The starting design is an 83-residue minibinder set against a four helix bundle protein from Bacteroidales. It lies on the target mainly through its third helix, with some help from its first. Everything said here about structures and binding comes from computed predictions, not measurements.

Target sequence: MSKVQRFEDLTIFQMARDLCKDVYAITKDGEFHKDMRFVQQIHAAAGSIMDNIAEGYERDGNKEFINFLYIAKGSCGEVRSQIIRATDEGFIDKDTAQKLYNDSLNLSKAISKFITSLKGSSITGLKHLKPES

Starting design: MKFLSALAFAKYLLKLAGVKDPEKFPKLQKKAKKIAKAFQKAVKKIDDDDDEAYGELLAVAARKMREAYVDEKLEIEEEEKKQ

Folding the sequences together gives this model.
Amino acid sequence: MSKVQRFEDLTIFQMARDLCKDVYAITKDGEFHKDMRFVQQIHAAAGSIMDNIAEGYERDGNKEFINFLYIAKGSCGEVRSQIIRATDEGFIDKDTAQKLYNDSLNLSKAISKFITSLKGSSITGLKHLKPES
Amino acid sequence: MKFLSALAFAKYLLKLAGVKDPEKFPKLQKKAKKIAKAFQKAVKKIDDDDDEAYGELLAVAARKMREAYVDEKLEIEEEEKKQ
């Protein structure tokens, strides 16, 4: 694995970006698109994951980064709940819903693992950590 | 932590929600102050070194801010359509 030098290199950021792309895709058309309030809510929650990972990375301290990562993790849970709601409303099919549910759950777990790694590295800042494979 | 004052934290939460023109969202600004005060009150009840509890409280505050922002933005857009 190459050294992490920017937030785009983080696996958790790449996973969040992919989740956002999928959320945008399922809300583009059909009955889901017509529920403007729900669309805006799930877009904002998904974007929050990406934005808080990026914002936290740009901070010069593990403790500040961890705070932003907890926000990102909370947003993962929110997206997972919204996928359940969208499925119950009939807005997305079961196979798509299962994939997005799993992706948001896996991202939450990856963020938690990353937080634990940062806590174990109390001597140096984030930019000296190597990404986990 | 310099943004732990209610006013400073409210401004921080507005930035986290992506609000660039907060003066356009008066309901959000009022709610941001209430969310920041509730956050400060909750933080006093947890151990100073409990980073997980602090992070969870911060995540709740950020979520409430984002929800309020989406609500008011949609309200404003609906009002603009009637004009």

The binder's Leu16, Leu58 and Ala62 gather around the target's Ile71. Farther along helix 3, the binder's Arg66 and Asp71 form salt bridges with the target's Glu78 and Arg37, respectively. Each mutant is built on the current lead, initially this design, and compared with it.

## Tyrosine at 71

The binder's Asp71 pairs with the target's Arg37. What does D71Y do?

The modelled interaction gets weaker, and the starting design stays. Tyrosine rests against Arg37 but has no negative charge, and that contact seems a poor substitute for the salt bridge.

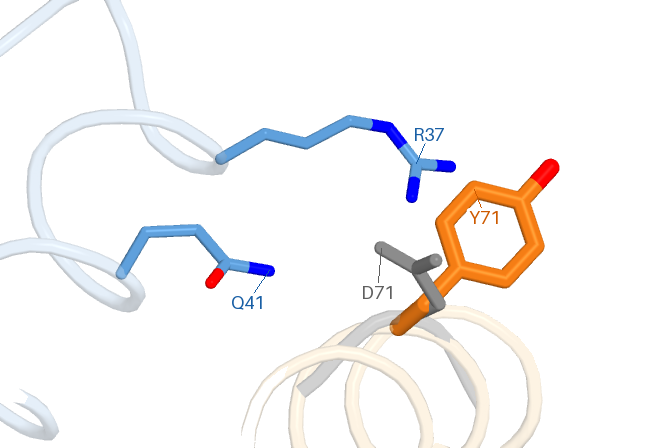
D71Y beside the target's Arg37 and Gln41, with the old side chain in gray, the new one in orange and target residues in blue. Only one of the repeated predictions is pictured each time, with dashes for its possible hydrogen bonds; a bond that most other predictions lack is treated as absent in the text.

## Alanine at 55

Gly55 in binder helix 3 just grazes the target's Tyr70. What follows from adding a methyl group with G55A?

Predicted binding falls sharply, and the mutation is dropped. The mutant cannot be placed on the target with confidence, so there are no contacts to interpret. Possibly the helix approaches Tyr70 too closely to fit a side chain here.

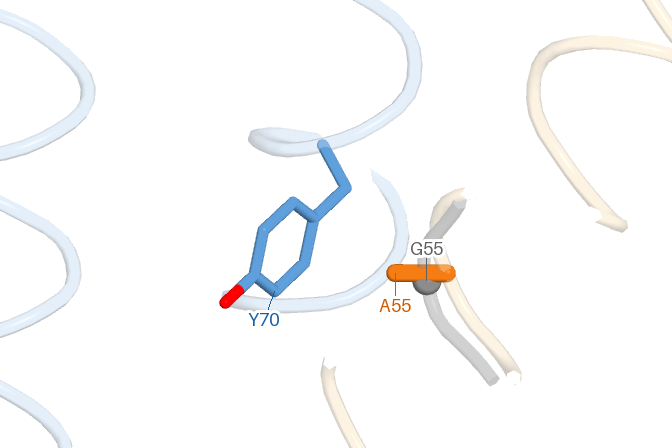
G55A with the target's Tyr70.

## Isoleucine at 70

The binder's Val70 lies against the target's Gln40 and Gln41. How does the slightly larger V70I fare?

The modelled interaction is essentially unchanged, so valine stays. Isoleucine also reaches the target's Arg37, but the binder's Arg66 slips away from target Ala45 and Ser48. Gain and loss may cancel.

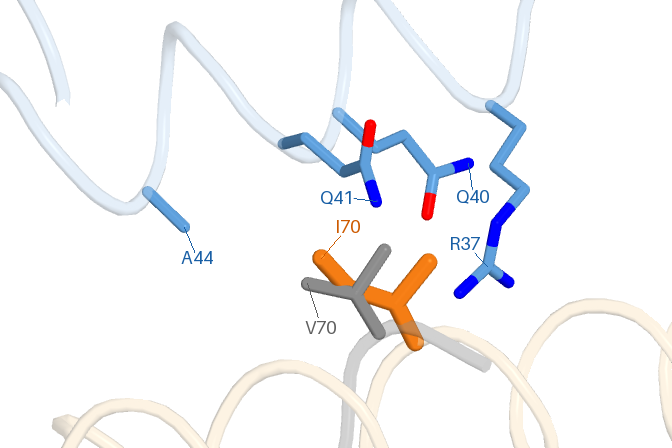
V70I among the target's Arg37, Gln40, Gln41 and Ala44.

## Serine at 16

Leu16, in binder helix 1, contacts the target's Phe68 and Ile71. What happens when L16S makes it small and polar?

The mutation is predicted to boost binding, and this mutant becomes the current lead. Ser16 still touches Ile71 and gains a backbone hydrogen bond with the target's Asn52, while the binder's Lys15 meets target Glu55. The binder's Glu52, Tyr54 and Leu74 give up some packing. A smaller residue may let helix 1 settle more favorably.

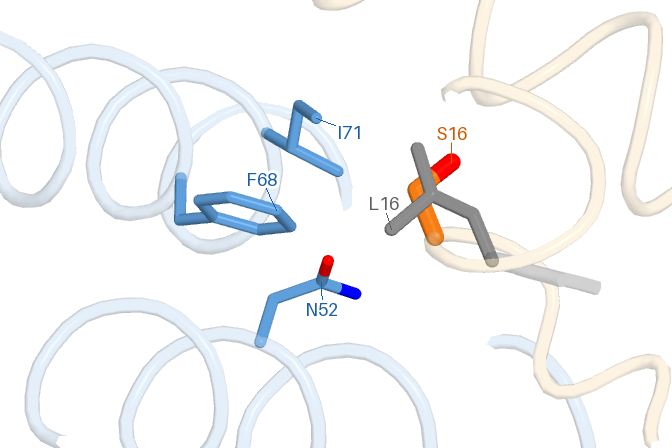
L16S near the target's Asn52, Phe68 and Ile71.

## Asparagine at 59

The binder's Ala59 makes only glancing contact with the target's Tyr70, Ile71 and Gly74. What is the effect of A59N?

The computed interaction weakens, and alanine is kept. Asparagine brushes the same residues just as lightly. Elsewhere new contacts form, including a salt bridge from binder Glu67 to target Arg37, but binder Leu58 loses target Ile71 and binder Arg66 loses target Ala45. The extra bulk may shift the helix.

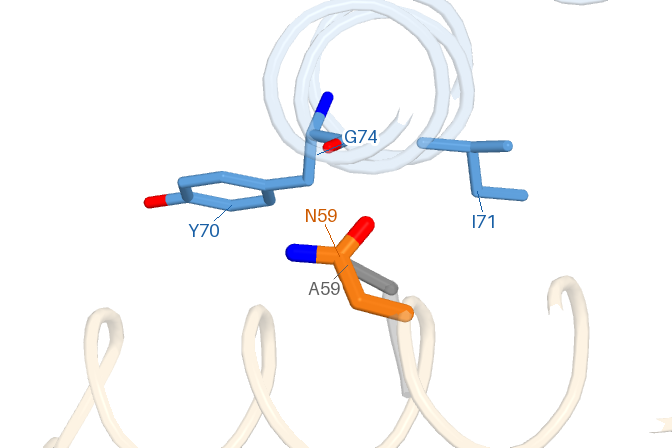
A59N facing the target's Tyr70, Ile71 and Gly74.

## Lysine at 59

How does A59K, a long, flexible replacement for the same lightly touching alanine, compare with the current lead?

It is predicted to diminish binding and is set aside. Lysine does lie against the target's Tyr70 and Gly74, so added contact is not enough. Together with the asparagine result, this suggests a space best suited to a small residue.

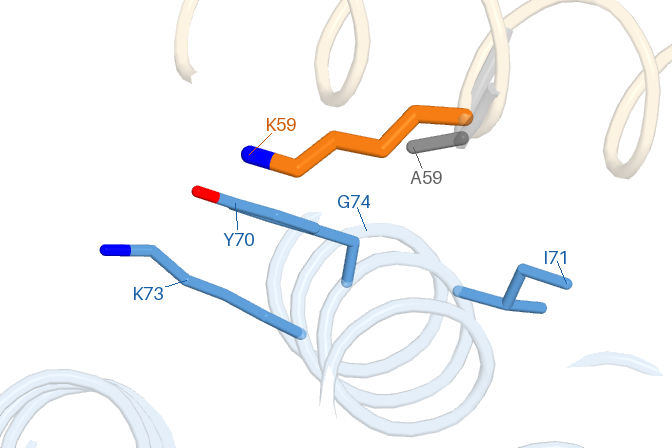
A59K with the target's Tyr70, Ile71, Lys73 and Gly74.

## Asparagine at 58

The binder's Leu58 sits against the target's Asn67 and Ile71. What comes of L58N, similar in size but polar?

The modelled interaction gets much weaker, so leucine remains. Asparagine holds on to Ile71 but loses Asn67, and a regained contact between binder Leu74 and target Gln40 does not compensate. An amide is probably a poor match for the nonpolar side chain of Ile71.

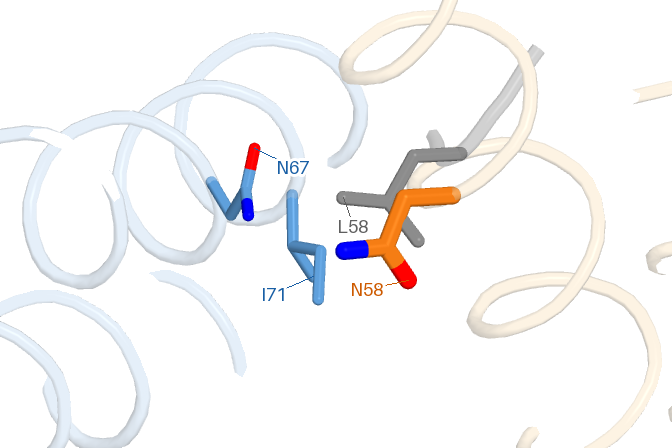
L58N beside the target's Asn67 and Ile71.

## Proline at 55, phenylalanine at 58

The binder's Gly55 skims the target's Tyr70, and its Leu58 meets target Asn67 and Ile71. What do G55P and L58F do together?

Predicted binding drops steeply, and neither is kept. No reliable arrangement of the complex emerges. Proline can disrupt a helix and phenylalanine needs extra room, but this mutant cannot separate their effects.

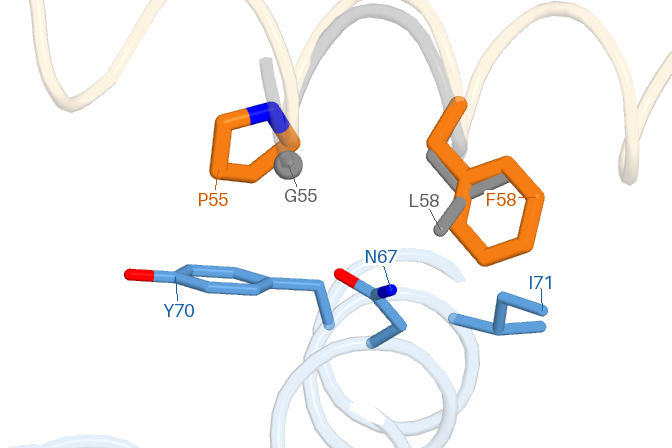
G55P and L58F with the target's Asn67, Tyr70 and Ile71.

## Lysine at 74

In the current lead, the binder's Leu74 leans on the target's Arg37. How does L74K change things?

The interaction is modelled as weaker, and the lead stands. Lysine leaves Arg37 and only brushes the target's Met36 and Gln40, while binder Arg66 loses a hydrogen bond to target Ser75. A positive charge may be unwelcome beside Arg37.

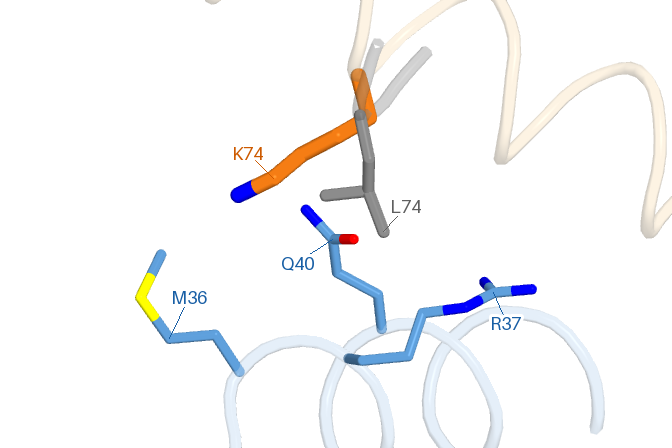
L74K near the target's Met36, Arg37 and Gln40.

## Glutamine at 66

The binder's Arg66 runs along the target's Ala44, Ala45 and Ser48, hydrogen-bonds to Ser75 and pairs with Glu78. What does R66Q bring?

A large loss in predicted binding keeps arginine in place. Glutamine touches Ala44 and hydrogen-bonds to Ser48 and the backbone of both alanines, but it loses Ser75 and Glu78. Arginine's reach and charge appear to be worth more than these new bonds.

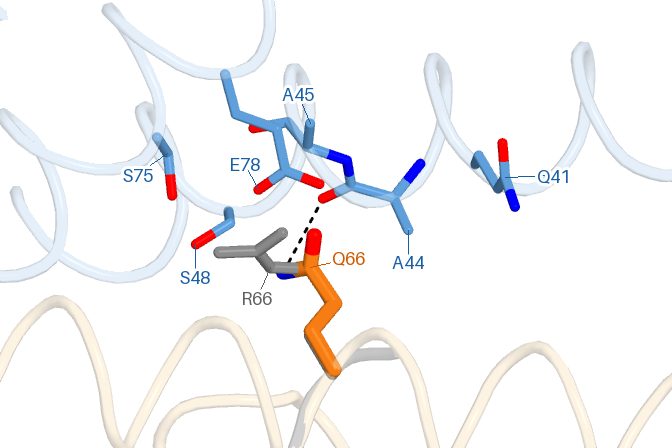
R66Q among the target's Ala44, Ala45, Ser48, Ser75 and Glu78.

## Phenylalanine at 12, histidine at 67

The binder's Tyr12 contacts the target's Phe68, and its Glu67 lies near the like-charged target Glu78. What results from combining Y12F and E67H?

The modelled interaction gets stronger, and both pass into the current lead. Phe12 touches target Ile71 as well as Phe68, His67 hydrogen-bonds to Glu78, and binder Leu74 recovers target Gln40. Better nonpolar packing and relief of charge repulsion are both plausible, but neither mutation is tested alone.

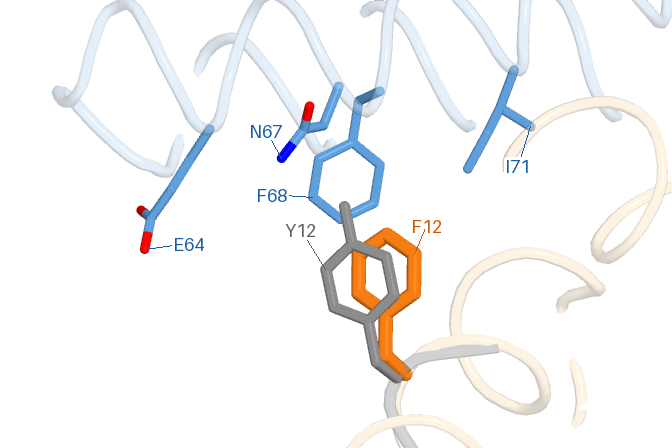
Y12F with the target's Glu64, Asn67, Phe68 and Ile71.

## Phenylalanine at 65

Met65, in binder helix 3, has no lasting contact with the target. What does M65F do?

Predicted binding stays about level, and methionine is retained. Phenylalanine does not engage the target either, which probably explains the result. Binder Phe12 gains target Asn67 and binder Ser16 gains a hydrogen bond to target Asn52, while binder Lys15 loses its salt bridge with target Glu55.

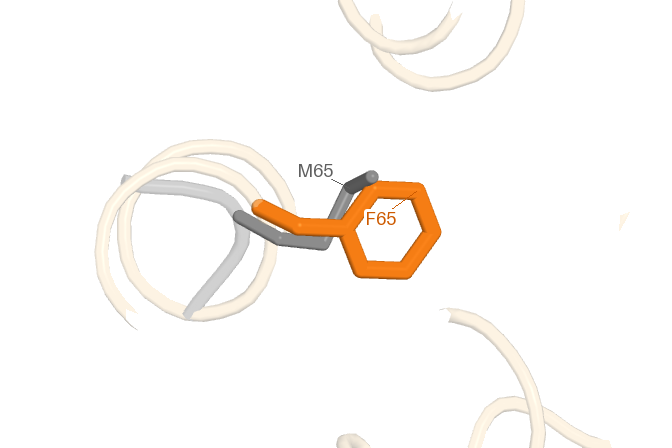
M65F, with no target residue close enough to be drawn.

## Isoleucine at 15

The binder's Lys15 rests on the target's Glu55 and forms a salt bridge with it, but also lies near the positive target Arg59. How does the uncharged K15I fare?

This mutant is predicted to bind more strongly and takes over as the current lead. Ile15 keeps touching Glu55 and adds the target's Phe68, while binder Asp51 gains a backbone hydrogen bond with target Tyr70. Nonpolar contact and the end of repulsion from Arg59 seem to outweigh the salt bridge.

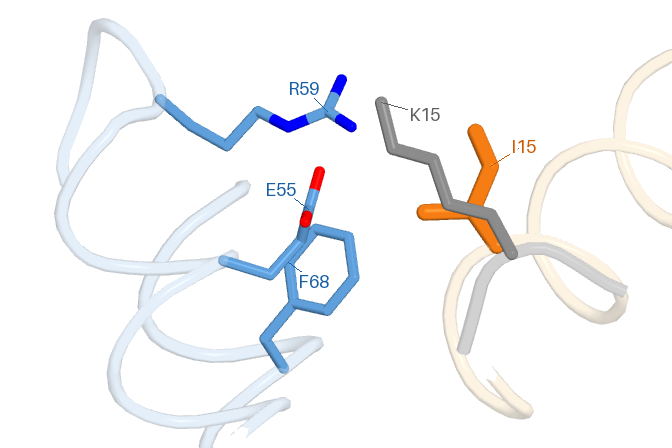
K15I beside the target's Glu55, Arg59 and Phe68.

## Serine at 54, leucine at 59

The binder's Tyr54 grazes the target's Asn67, and its Ala59 lightly meets target Tyr70, Ile71 and Gly74. What happens with Y54S and A59L together?

The computed interaction becomes far weaker, and both are discarded. Ser54 makes no stable contact, Leu59 presses against Gly74, and binder Met1 picks up target Asn67. Crowding at 59 would fit the earlier mutants, though losing the tyrosine may also matter.

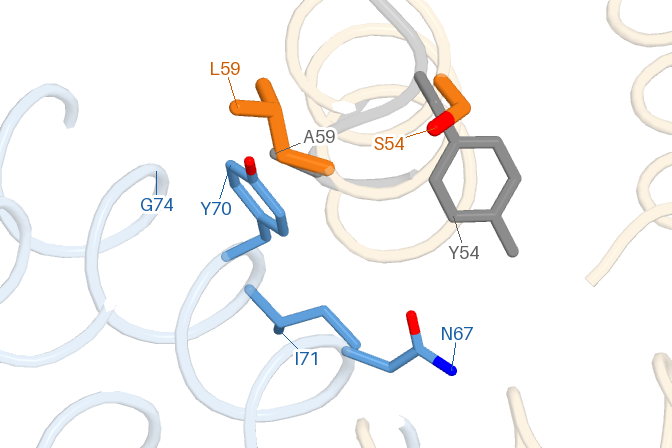
Y54S and A59L with the target's Asn67, Tyr70, Ile71 and Gly74.

## Isoleucine at 66

The binder's Arg66 still spans the target's Ala44, Ala45, Ser48, Ser75 and Glu78. What does the nonpolar R66I make of this site?

It is expected to diminish binding, so arginine stays. Isoleucine retains only Ala44. Binder His67 settles against Glu78, but binder Ser16 loses target Ile71. As with glutamine, the missing links to Ser75 and Glu78 are the likely cost.

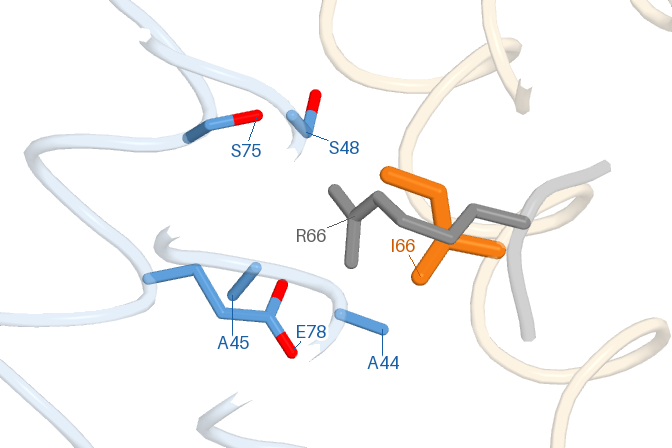
R66I among the target's Ala44, Ala45, Ser48, Ser75 and Glu78.

## Phenylalanine at 58

The binder's Leu58 now nestles against the target's Asn67, Tyr70 and Ile71. What does L58F do on its own?

The modelled interaction weakens greatly, and leucine is kept. Phenylalanine holds Asn67 and Ile71 but loses Tyr70. Binder Phe12 also parts from Ile71, and binder Asp51 loses its backbone hydrogen bond with Tyr70. Since asparagine also fares badly, the site seems to need leucine's shape as well as its nonpolar character.

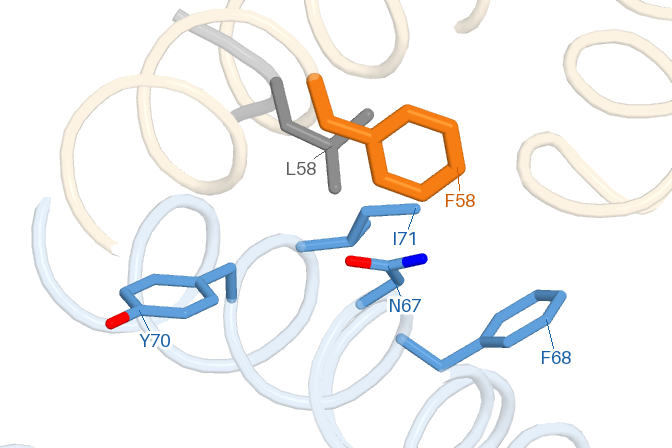
L58F near the target's Asn67, Phe68, Tyr70 and Ile71.

## Asparagine at 74

The binder's Leu74 lies against the target's Arg37 and Gln40. What is the effect of L74N?

Predicted binding hardly moves, and the current lead is unchanged. Asparagine trades the packing for a hydrogen bond to Gln40, while binder Ser16 loses target Ile71. A neutral polar residue appears acceptable here, where positively charged lysine is less so.

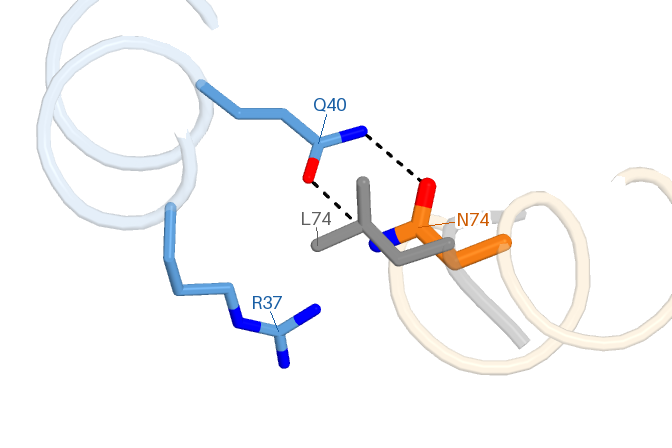
L74N beside the target's Arg37 and Gln40.

## What the target wants

The best design carries Y12F, K15I, L16S and E67H. It is predicted to bind far more strongly than the starting design, with a confidently modelled interface.

Final design: MKFLSALAFAKFLLISAGVKDPEKFPKLQKKAKKIAKAFQKAVKKIDDDDDEAYGELLAVAARKMRHAYVDEKLEIEEEEKKQ

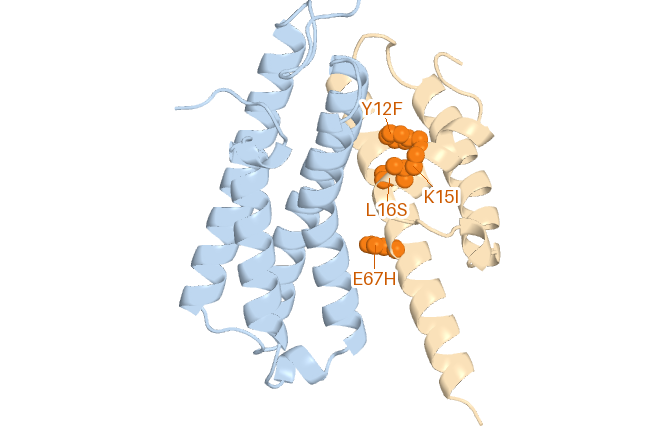
The whole final complex, with the target in pale blue, the binder in pale orange and the side chains that differ from the start as orange spheres.

The predictions favor close nonpolar packing around the target's Phe68, Tyr70 and Ile71. Binder helix 1 supplies this through Phe12 and Ile15, with a small Ser16 near target Asn52. Helix 3 supplies Ala62 and Leu58, where both a polar and an aromatic replacement are costly. Nearby, binder Asp51 links to target Tyr70 and Lys119.

Along the rest of helix 3, the predictions favor matched charges: Arg66 reaching the target's Ser75 and Glu78, and Asp71 opposite target Arg37. His67 offers Glu78 a hydrogen bond, although its benefit is seen only together with Phe12. There is some freedom at binder position 65 (methionine or phenylalanine), 70 (valine or isoleucine) and 74 (leucine or asparagine).

The predictions argue against anything larger than glycine at binder position 55 or alanine at 59, and suggest keeping like charges away from the target's Arg37, Arg59 and Glu78.